# A nanobody on a thioredoxin domain: mutations across the binding loops

## The surface and the starting design

The binder, a nanobody, covers a patch where a helix runs beside a strand on a thioredoxin domain-containing protein from the Parcubacteria group. The patch mixes greasy side chains with acidic ones, so it offers both a hydrophobic seat and partners for positive charge. Every structure and every binding effect described here is computed; however plausible, none has been measured.

Target sequence: MTIMKIIKFTALWCADCIVMRKTWVEISETFPQLEIEEYDFDEHEDVLKNYDVKKVPLTIFLDAEGNEVLRLEGMQNKKDLMEIIEQNLK

Starting nanobody sequence: QVQLQESGGGLVQAGGSLRVSCAASGRTSSIRTVAWFRQAPGKEREFLAAMIAERIKDYGDSVRGRFTISRDYAKNSVDLQLDGLRPEDTAVYYCAADLRVLIRFPEEPFSYWGQGTQVTVSS

In silico complex, binder last:
């Protein structure tokens, strides 16, 4: 098992984040054991600094120990995200 | 069943750019991860970038913002554009591939490796 948690950063003004909303709903429904945390880019200065967040959308994958194992900047294709999660979540 | 061949290495002046290419042959439709590494003499192999699944890109911290991974569908290759080159970028650059979707680098063993292409950056 490689992935335990996803942290994603979004904003209300972020068009790509809005487009991805239904993708994230489908992911959460397909993988109910996956922890997904979301932080608003405008509201969580300490978390943003901790993860060196410079722009949104940003998707970070963490292992069971909390280590960053994948960092995806910008809009992502749903099929690719589902494939990564499916092959690395256990 | 998959063979990888790197090309595009050479000598370049500091501040310059170079493009290295990884051409795959054999069962290429089964490849799900392609990655670039480098190794300088006396150093450990360093992860640079990966193309994961169809279009997902991941970068090592030391090269994020300077190197760009891309897929060339016409040449059936995965290329790494090396910009802002420095003498410390001098190394053998290796292409690796796997039929699995790999996300942990450099800790995951890759099944297929190229022989490498030398990149030398002079001051």
């Amino acid at each position: 098992m490689t992935i335990m948690k996803i942290i994603k950063f979004t904003a209300l003004w972020c068009a790509d984040c809005i487009v991805m909303r239904k993708t994230w709903v489908e992911i959460s429904e397909t993988f109910p054991q996956l922890e997904i945390e979301e932080y608003d880019f405008d509201e969580h200065e300490d978390v943003l600094k901790n993860y060196d967040v410079k722009k949104v959308p940003l998707t970070i994958f963490l292992d069971a120990e909390g280590n960053e194992v994948l960092r995806l900047e910008g809009m992502q294709n749903k099929k690719d995200l589902m494939e990564i999660i499916e092959q690395n979540l256990k | 069943q998959v063979q990888l061949q790197e090309s595009g290495g050479g000598l370049v002046q500091a501040g310059g750019s170079l493009r290295v290419s990884c051409a795959a042959s054999g069962r290429t439709s089964s490849i799900r991860t392609v990655a670039w590494f480098r190794q300088a003499p006396g150093k450990e192999r360093e992860f640079l970038a990966a193309m994961i699944a169809e279009r997902i890109k991941d970068y090592g911290d030391s090269v994020r913002g300077r190197f760009t991974i891309s897929r060339d569908y016409a040449k059936n290759s995965v290329d790494l554009q090396l910009d802002g080159l420095r003498p410390e970028d001098t190394a053998v650059y290796y292409c690796a591939a796997d039929l699995r979707v790999l996300i942990r680098f450099p800790e995951e063993p890759f099944s297929y490796w190229g022989q490498g292409t030398q990149v030398t950056v002079s001051s």

Residues are numbered sequentially along each chain, not by an antibody scheme. On the target, D80, E83, I84, Q87 and N88 line the helix, while V69, L70, L72 and E73 belong to the strand region. The binder meets them mostly through its second and third loops, CDR2 and CDR3. In CDR2, I52 rests on I84, I56 sits among L72, D80, L81 and I84, and D58 lies against L70. In CDR3, V101 covers E83, I84 and Q87, and its backbone hydrogen-bonds to Q87 and N88. Two salt bridges frame the patch: binder R32, in CDR1, with target E83, and binder R64, in the framework, with target E73.

## A53V/I103T

This variant changes A53 in CDR2 to valine and I103 in CDR3 to threonine. It is predicted to impair binding, and the starting design remains the running best. There, A53 touches target D80, and I103 lies against I3 and N88. The variant's own pose is too uncertain to read for new contacts. Threonine is more polar than isoleucine, which probably suits the greasy I3 less well, but the two mutations are not separated.

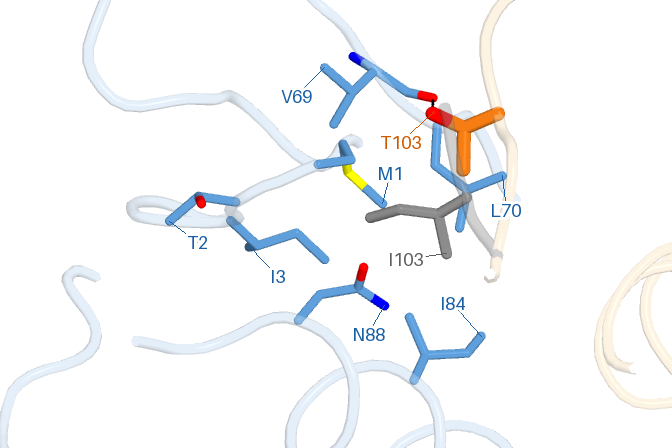
Close-up of I103T, with target residues I3, V69, L70, I84 and N88 among those drawn; the old side chain is gray, the new one orange and the target's residues blue. Throughout, dashed lines are the polar contacts of just the one model drawn; the text follows the consensus of the predictions, so the two can differ.

## R100Y/I103D

Here two CDR3 residues change, R100 to tyrosine and I103 to aspartate. The variant scores below the running best, so neither mutation is kept. R100 only grazes target Q87 beforehand, whereas I103 makes fuller contact with I3 and N88. No reliable pose shows where the new side chains go. A likely drawback is the negative charge that I103D brings to a spot beside hydrophobic I3.

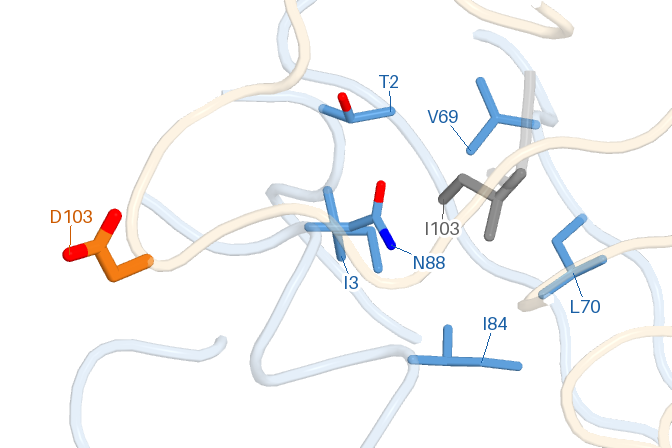
Close-up of I103D, laid onto the earlier design's pose, with target residues I3, V69, L70, I84 and N88 among those drawn.

## I56N/R104S

I56 in CDR2 becomes asparagine, and R104 in CDR3 becomes serine. Predicted affinity falls, and the running best is unchanged. I56 is the more embedded of the pair, touching target L72, D80, L81 and I84; R104 lies along V69. The new contacts cannot be read with confidence. Asparagine's polar side chain is presumably a poor replacement for isoleucine among L72, L81 and I84, though R104S may share the blame.

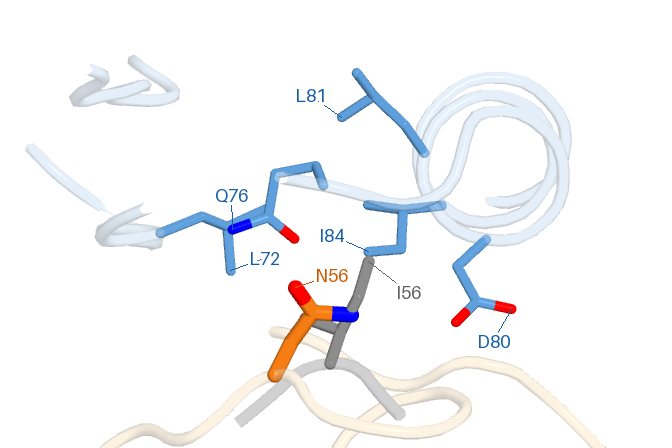
Close-up of I56N, with target residues L72, Q76, D80, L81 and I84 drawn.

## V101Q/R104Y

This pair, both in CDR3, turns V101 into glutamine and R104 into tyrosine. It is predicted to weaken binding and is not carried forward. V101 starts with its side chain over E83, I84 and Q87 of the target and its backbone bonded to Q87 and N88, while R104 touches V69. The variant's interface is not modelled clearly enough to say which of these contacts survive. Glutamine is more polar than valine, which may make it a weaker partner for I84.

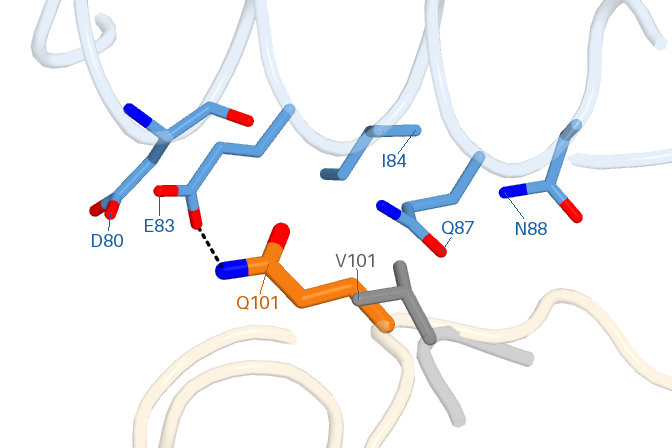
Close-up of V101Q, with target residues D80, E83, I84, Q87 and N88 drawn.

## R100V/I103V

Both CDR3 positions become valine. The variant scores below the running best, which stays as it was. Before the change, R100 merely brushes target Q87, and I103 covers I3 and N88. I103V keeps a hydrophobic side chain, and R100V removes a charge that had little visible work to do. With no dependable pose for the variant, the contacts do not explain the drop.

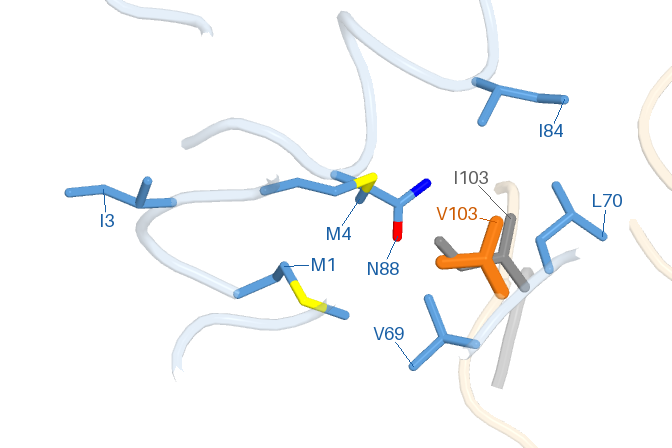
Close-up of I103V, with target residues M1, I3, V69, L70, I84 and N88 among those drawn.

## D58T/I103V

D58 in CDR2 becomes threonine, and I103 in CDR3 becomes valine. This variant is predicted to improve binding, and both mutations enter the running best. D58 rests against target L70; T58 keeps that contact, and its side chain adds a hydrogen bond to the backbone of R71. V103 gives up I3 but touches M1, L70 and N88, and I52 now also reaches L70. R64 moves close to R71, a pairing of like charges.

The previous variant shared I103V and scored worse, so D58T looks the more helpful partner, though it is never tested alone. Threonine probably fits because it is uncharged against L70 yet can still hydrogen-bond.

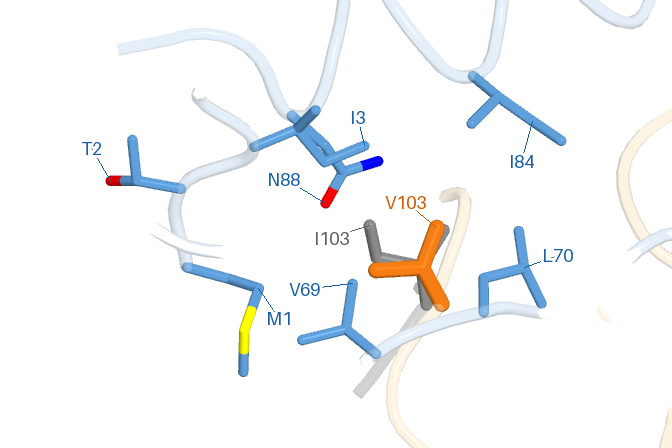
Close-up of I103V, with target residues M1, I3, V69, L70, I84 and N88 among those drawn.

## R32S/E54T

R32 in CDR1 becomes serine, and E54 in CDR2 becomes threonine. Predicted affinity falls sharply, and the running best stands. R32 holds a salt bridge with target E83, while E54 contributes a backbone hydrogen bond to D80. What replaces them is not resolved in the model. Serine carries no charge to pair with E83, a probable part of the loss; the contribution of E54T remains open.

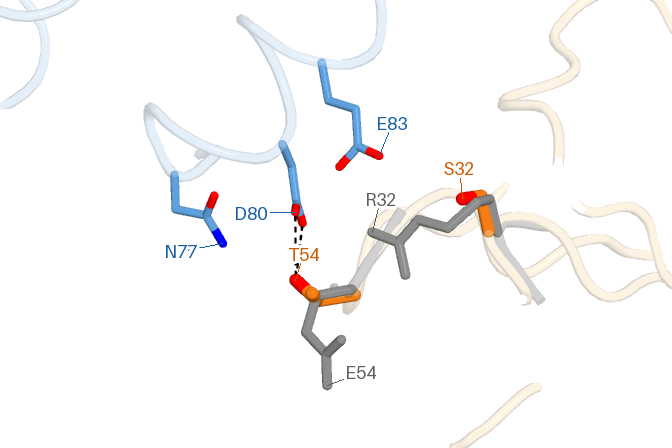
Close-up of E54T and R32S, with target residues N77, D80 and E83 drawn.

## R32T/T58M

R32 changes to threonine, and the newly acquired T58 changes to methionine. The variant scores far below the running best, and neither mutation is kept. At stake are the R32 salt bridge with target E83 and T58's double role, touching L70 and hydrogen-bonding to the backbone of R71. The new pose is too doubtful to interpret. Methionine is hydrophobic enough for L70 but cannot replace threonine's hydroxyl, and the neutral T32 cannot pair with E83, so both changes plausibly cost something.

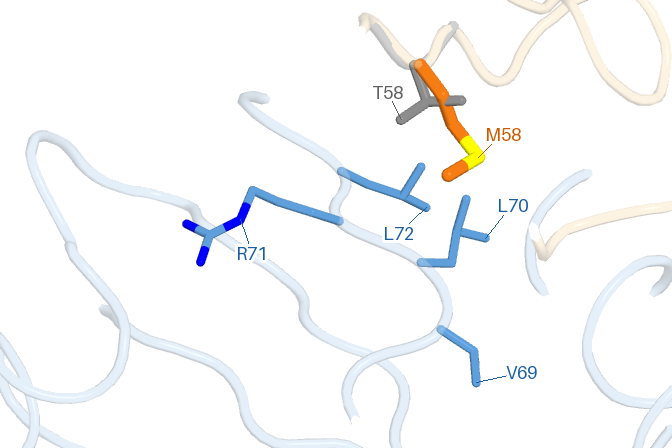
Close-up of T58M, laid onto the earlier design's pose, with target residues V69, L70, R71 and L72 drawn.

## I56V/F105L

I56 in CDR2 becomes valine, and F105 in CDR3 becomes leucine. Binding is predicted to strengthen, and both mutations join the running best. V56 still touches target L72, D80 and I84, giving up only L81. F105 had just skimmed V69 and L70, and L105 has no lasting contact. Elsewhere, R104 gains a backbone-to-backbone hydrogen bond with V69, E54 loses its backbone bond to D80, and R64 is no longer crowded against R71. Valine plausibly works at 56 because it remains hydrophobic, but the gain cannot be divided between the two mutations.

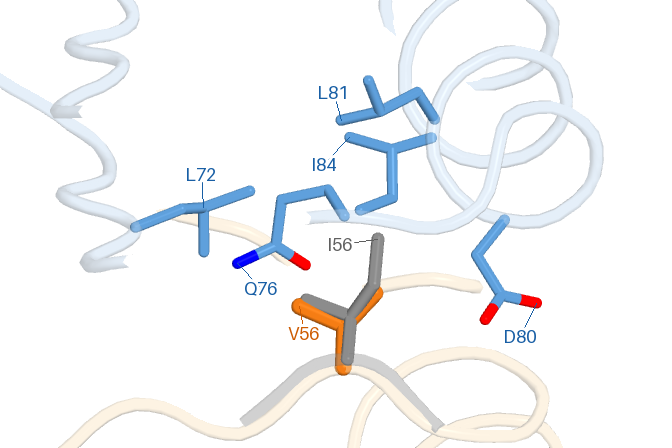
Close-up of I56V, with target residues L72, Q76, D80, L81 and I84 drawn.

## R100F/R104D

Two CDR3 arginines change, R100 to phenylalanine and R104 to aspartate. The variant is predicted to impair binding severely and is dropped. In the running best, R104 forms a salt bridge with target D63, lies against V69 and bonds to it backbone to backbone; R100 only skims Q87. The variant's pose gives no trustworthy contacts. Aspartate would set a negative charge against D63 in place of a positive one, a likely source of trouble.

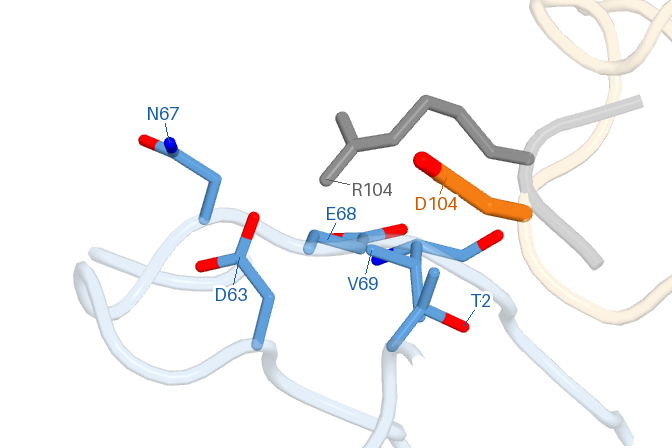
Close-up of R104D, laid onto the earlier design's pose, with target residues D63, N67, E68 and V69 among those drawn.

## E54S/T58L

In CDR2, E54 becomes serine and T58 becomes leucine. The variant scores below the running best, which is retained. S54 gains hydrogen bonds to target D80, one of them through its backbone, where E54 had only light contact. L58 still covers L70 but loses the bond to the backbone of R71. Neighbouring R55 also loses its contact and hydrogen bond with N77 and its backbone bond to D80. Leucine's side chain cannot hydrogen-bond, which may explain part of the decline despite the gains at 54.

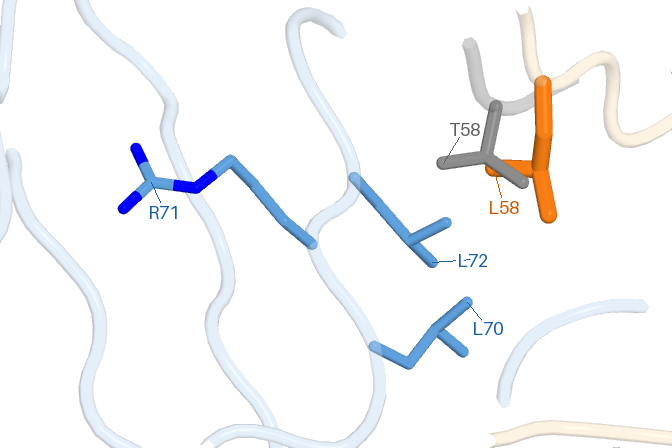
Close-up of T58L, with target residues L70, R71 and L72 drawn.

## R32Q/V103I

R32 becomes glutamine, and V103 returns to isoleucine. Predicted affinity falls steeply, and the running best does not change. Q32 merely skims target E83 and Q87 where R32 had a salt bridge with E83. I103 keeps the contacts V103 had, with V69, L70 and N88. A53 loses touch with D80, and R55 loses its contact with N77 and its backbone bond to D80. Glutamine is polar but neutral, so the missing charge is the probable weakness.

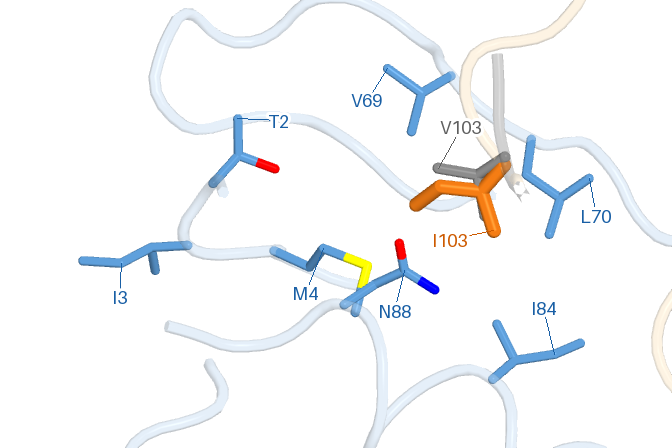
Close-up of V103I, with target residues I3, V69, L70, I84 and N88 among those drawn.

## A53L/V103I

A53 in CDR2 becomes leucine, with V103 again changed to isoleucine. The variant scores level with the running best, so neither mutation is adopted. L53 reaches target E83 as well as D80, and I103 adds I3 to V69, L70 and N88. Against that, R55 loses its hydrogen bond to N77 and its backbone bond to D80, V101 loses E83, and R64 again nears R71. Gains and losses may simply offset each other. Since this variant shares V103I with the previous one, R32Q is the likelier cause of that steep fall.

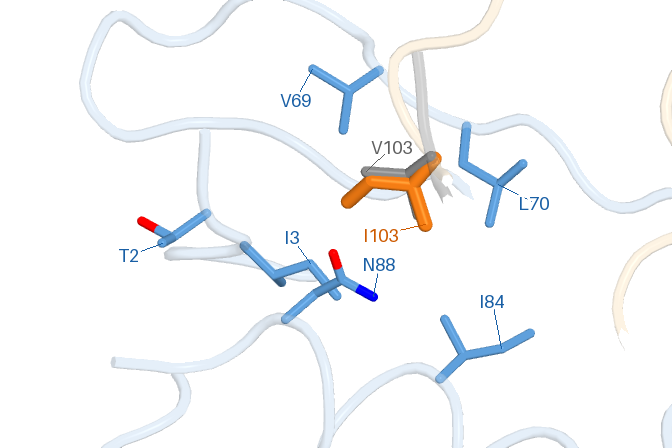
Close-up of V103I, with target residues I3, V69, L70, I84 and N88 among those drawn.

## R32G/R104D

R32 becomes glycine, and R104 becomes aspartate. This variant is predicted to weaken binding greatly, and nothing is carried forward. The changes fall on two salt bridges at once: R32 with target E83, and R104 with D63. R104 also contacts V69 through both side chain and backbone. The replacement contacts cannot be judged, but neither new residue brings a positive charge, the most likely common fault.

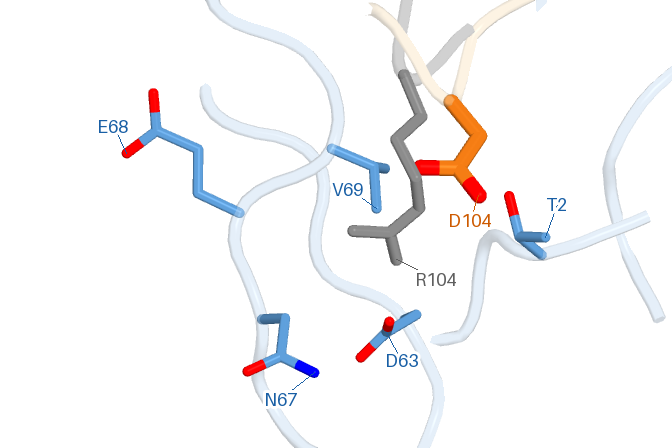
Close-up of R104D, with target residues D63, N67, E68 and V69 among those drawn.

## I52M/T58R

Two CDR2 residues change, I52 to methionine and T58 to arginine. Predicted affinity falls, and the running best holds. M52 keeps target L70 but loses I84. R58 hydrogen-bonds to the backbone of V69, giving up both L70 and the backbone of R71. V103 also loses V69 and L70, while a backbone bond to D80 passes from R55 to E54. The overall loss of hydrophobic contact probably outweighs the new hydrogen bond.

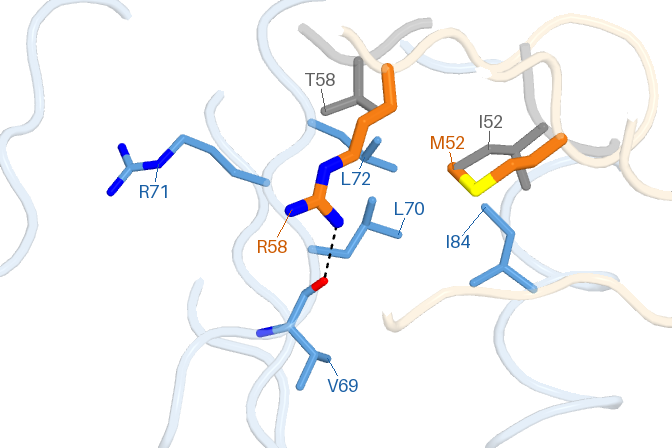
Close-up of T58R and I52M, with target residues V69, L70, R71, L72 and I84 drawn.

## V56K/R104F

V56 in CDR2 becomes lysine, and R104 in CDR3 becomes phenylalanine. The variant scores far below the running best and is set aside. V56 sits against target L72, D80 and I84; R104 pairs with D63 and meets V69. No pose is firm enough to show the new arrangement. Lysine could in principle attract D80, but its charge probably sits badly beside L72 and I84, and F104 can no longer form the salt bridge with D63.

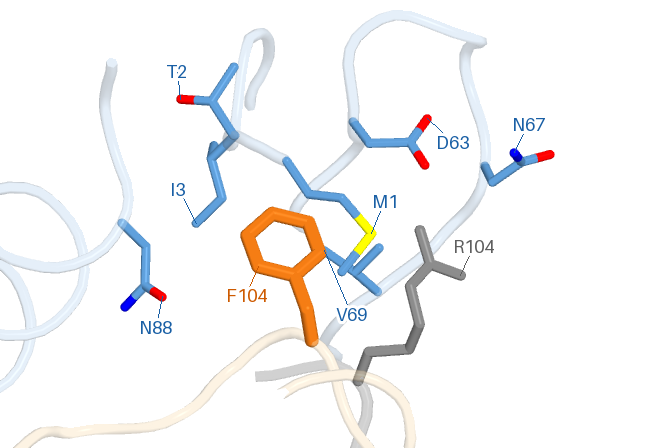
Close-up of R104F, with target residues M1, I3, D63, V69 and N88 among those drawn.

## A53L/P109L

A53 in CDR2 and P109 in CDR3 both become leucine. The variant is predicted to improve binding, and both mutations join the running best. L53 touches target D80 and E83, and L109, where proline had no lasting contact, now rests on M1. The model also shows losses: the R32 salt bridge with E83, and R55's hydrogen bond to N77 and backbone bond to D80. R64 again lies near R71.

A53L gave no clear change alongside V103I, so P109L may matter here, but it is not isolated. Added hydrophobic contact with M1 is a reasonable explanation.

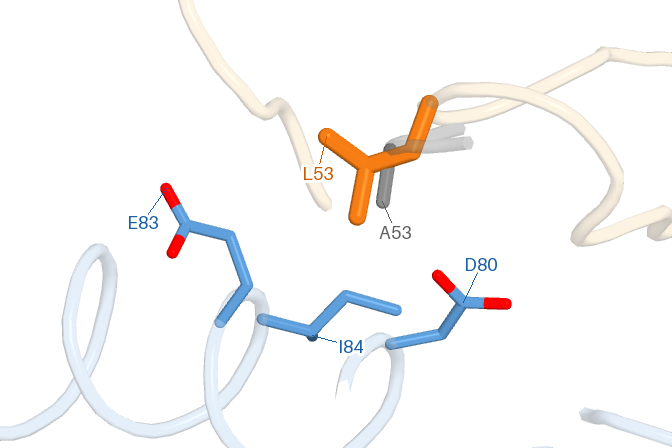
Close-up of A53L, with target residues D80, E83 and I84 drawn.

## V56S/L102R

V56 in CDR2 becomes serine, and L102 in CDR3 becomes arginine. Binding is predicted to be much weaker, and the running best is kept. S56 holds on to target L72 and hydrogen-bonds to Q76 but loses D80 and I84. R102 only skims N88. R55 trades its salt bridge with D80 for a backbone bond, E54 gains a backbone bond to D80, V103 adds I3, and R104 loses its backbone bond to V69. Serine is probably too small and polar for the hydrophobic seat, though L102R may contribute.

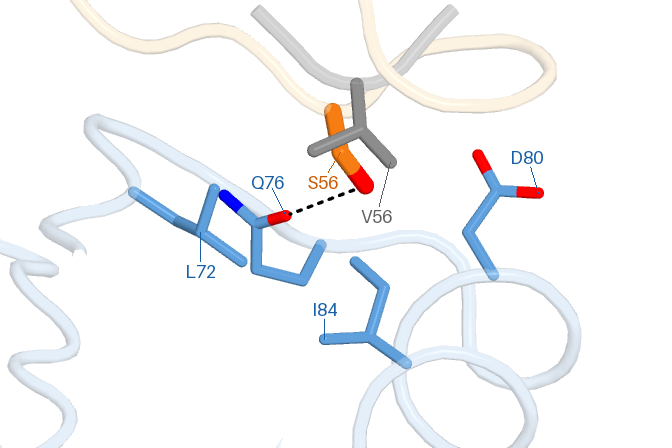
Close-up of V56S, with target residues L72, Q76, D80 and I84 drawn.

## The final design

The best design overall is the one reached with A53L/P109L. It carries A53L, I56V, D58T, I103V, F105L and P109L, and is predicted to bind far better than the starting nanobody.

Final nanobody sequence: QVQLQESGGGLVQAGGSLRVSCAASGRTSSIRTVAWFRQAPGKEREFLAAMILERVKTYGDSVRGRFTISRDYAKNSVDLQLDGLRPEDTAVYYCAADLRVLVRLPEELFSYWGQGTQVTVSS

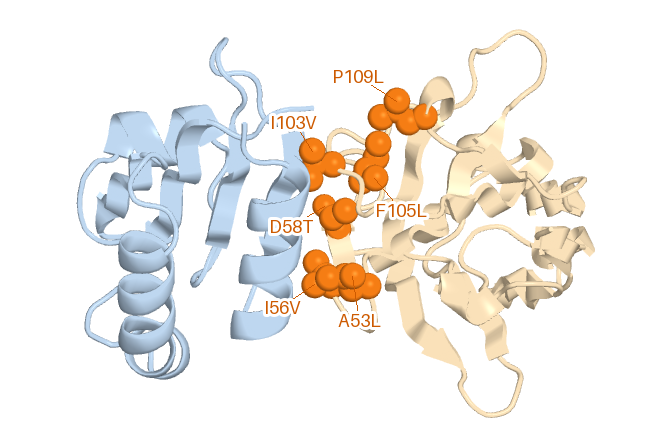
The whole final complex, with the target pale blue, the binder pale orange and the side chains that differ from the start shown as orange spheres.

## What this target wants from a binder

The predictions favor a hydrophobic core framed by well-placed positive charge. Binder position 56 faces L72 and I84 and favors valine; the variants with asparagine, lysine or serine there all score worse. Position 52, over L70 and I84, appears to prefer isoleucine to methionine, and 101 valine to glutamine, each on one paired test. Position 103 accepts valine or isoleucine, while threonine and aspartate appear only in losing variants.

Position 58 favors threonine, which covers L70 and hydrogen-bonds to the backbone of R71. Methionine, leucine and arginine all accompany losses. Leucine at 53 and 109 fits the best design, reaching D80 and E83 in one case and M1 in the other, though their separate value is unsettled.

Arginine is favored at 104, near D63 and V69: every replacement scores worse, and aspartate and phenylalanine accompany large losses. Arginine at 32 also seems worth keeping, since every variant without it falls far, even though the final model no longer shows its salt bridge with E83. There, R55 pairs with D80 and R64 with E73. Changes to R100 also accompany losses, for reasons its slight contact does not reveal.

The predictions therefore advise against polar or charged side chains in the hydrophobic seat, and against removing the arginines around it. Because the mutations came in pairs, these preferences are best tested singly.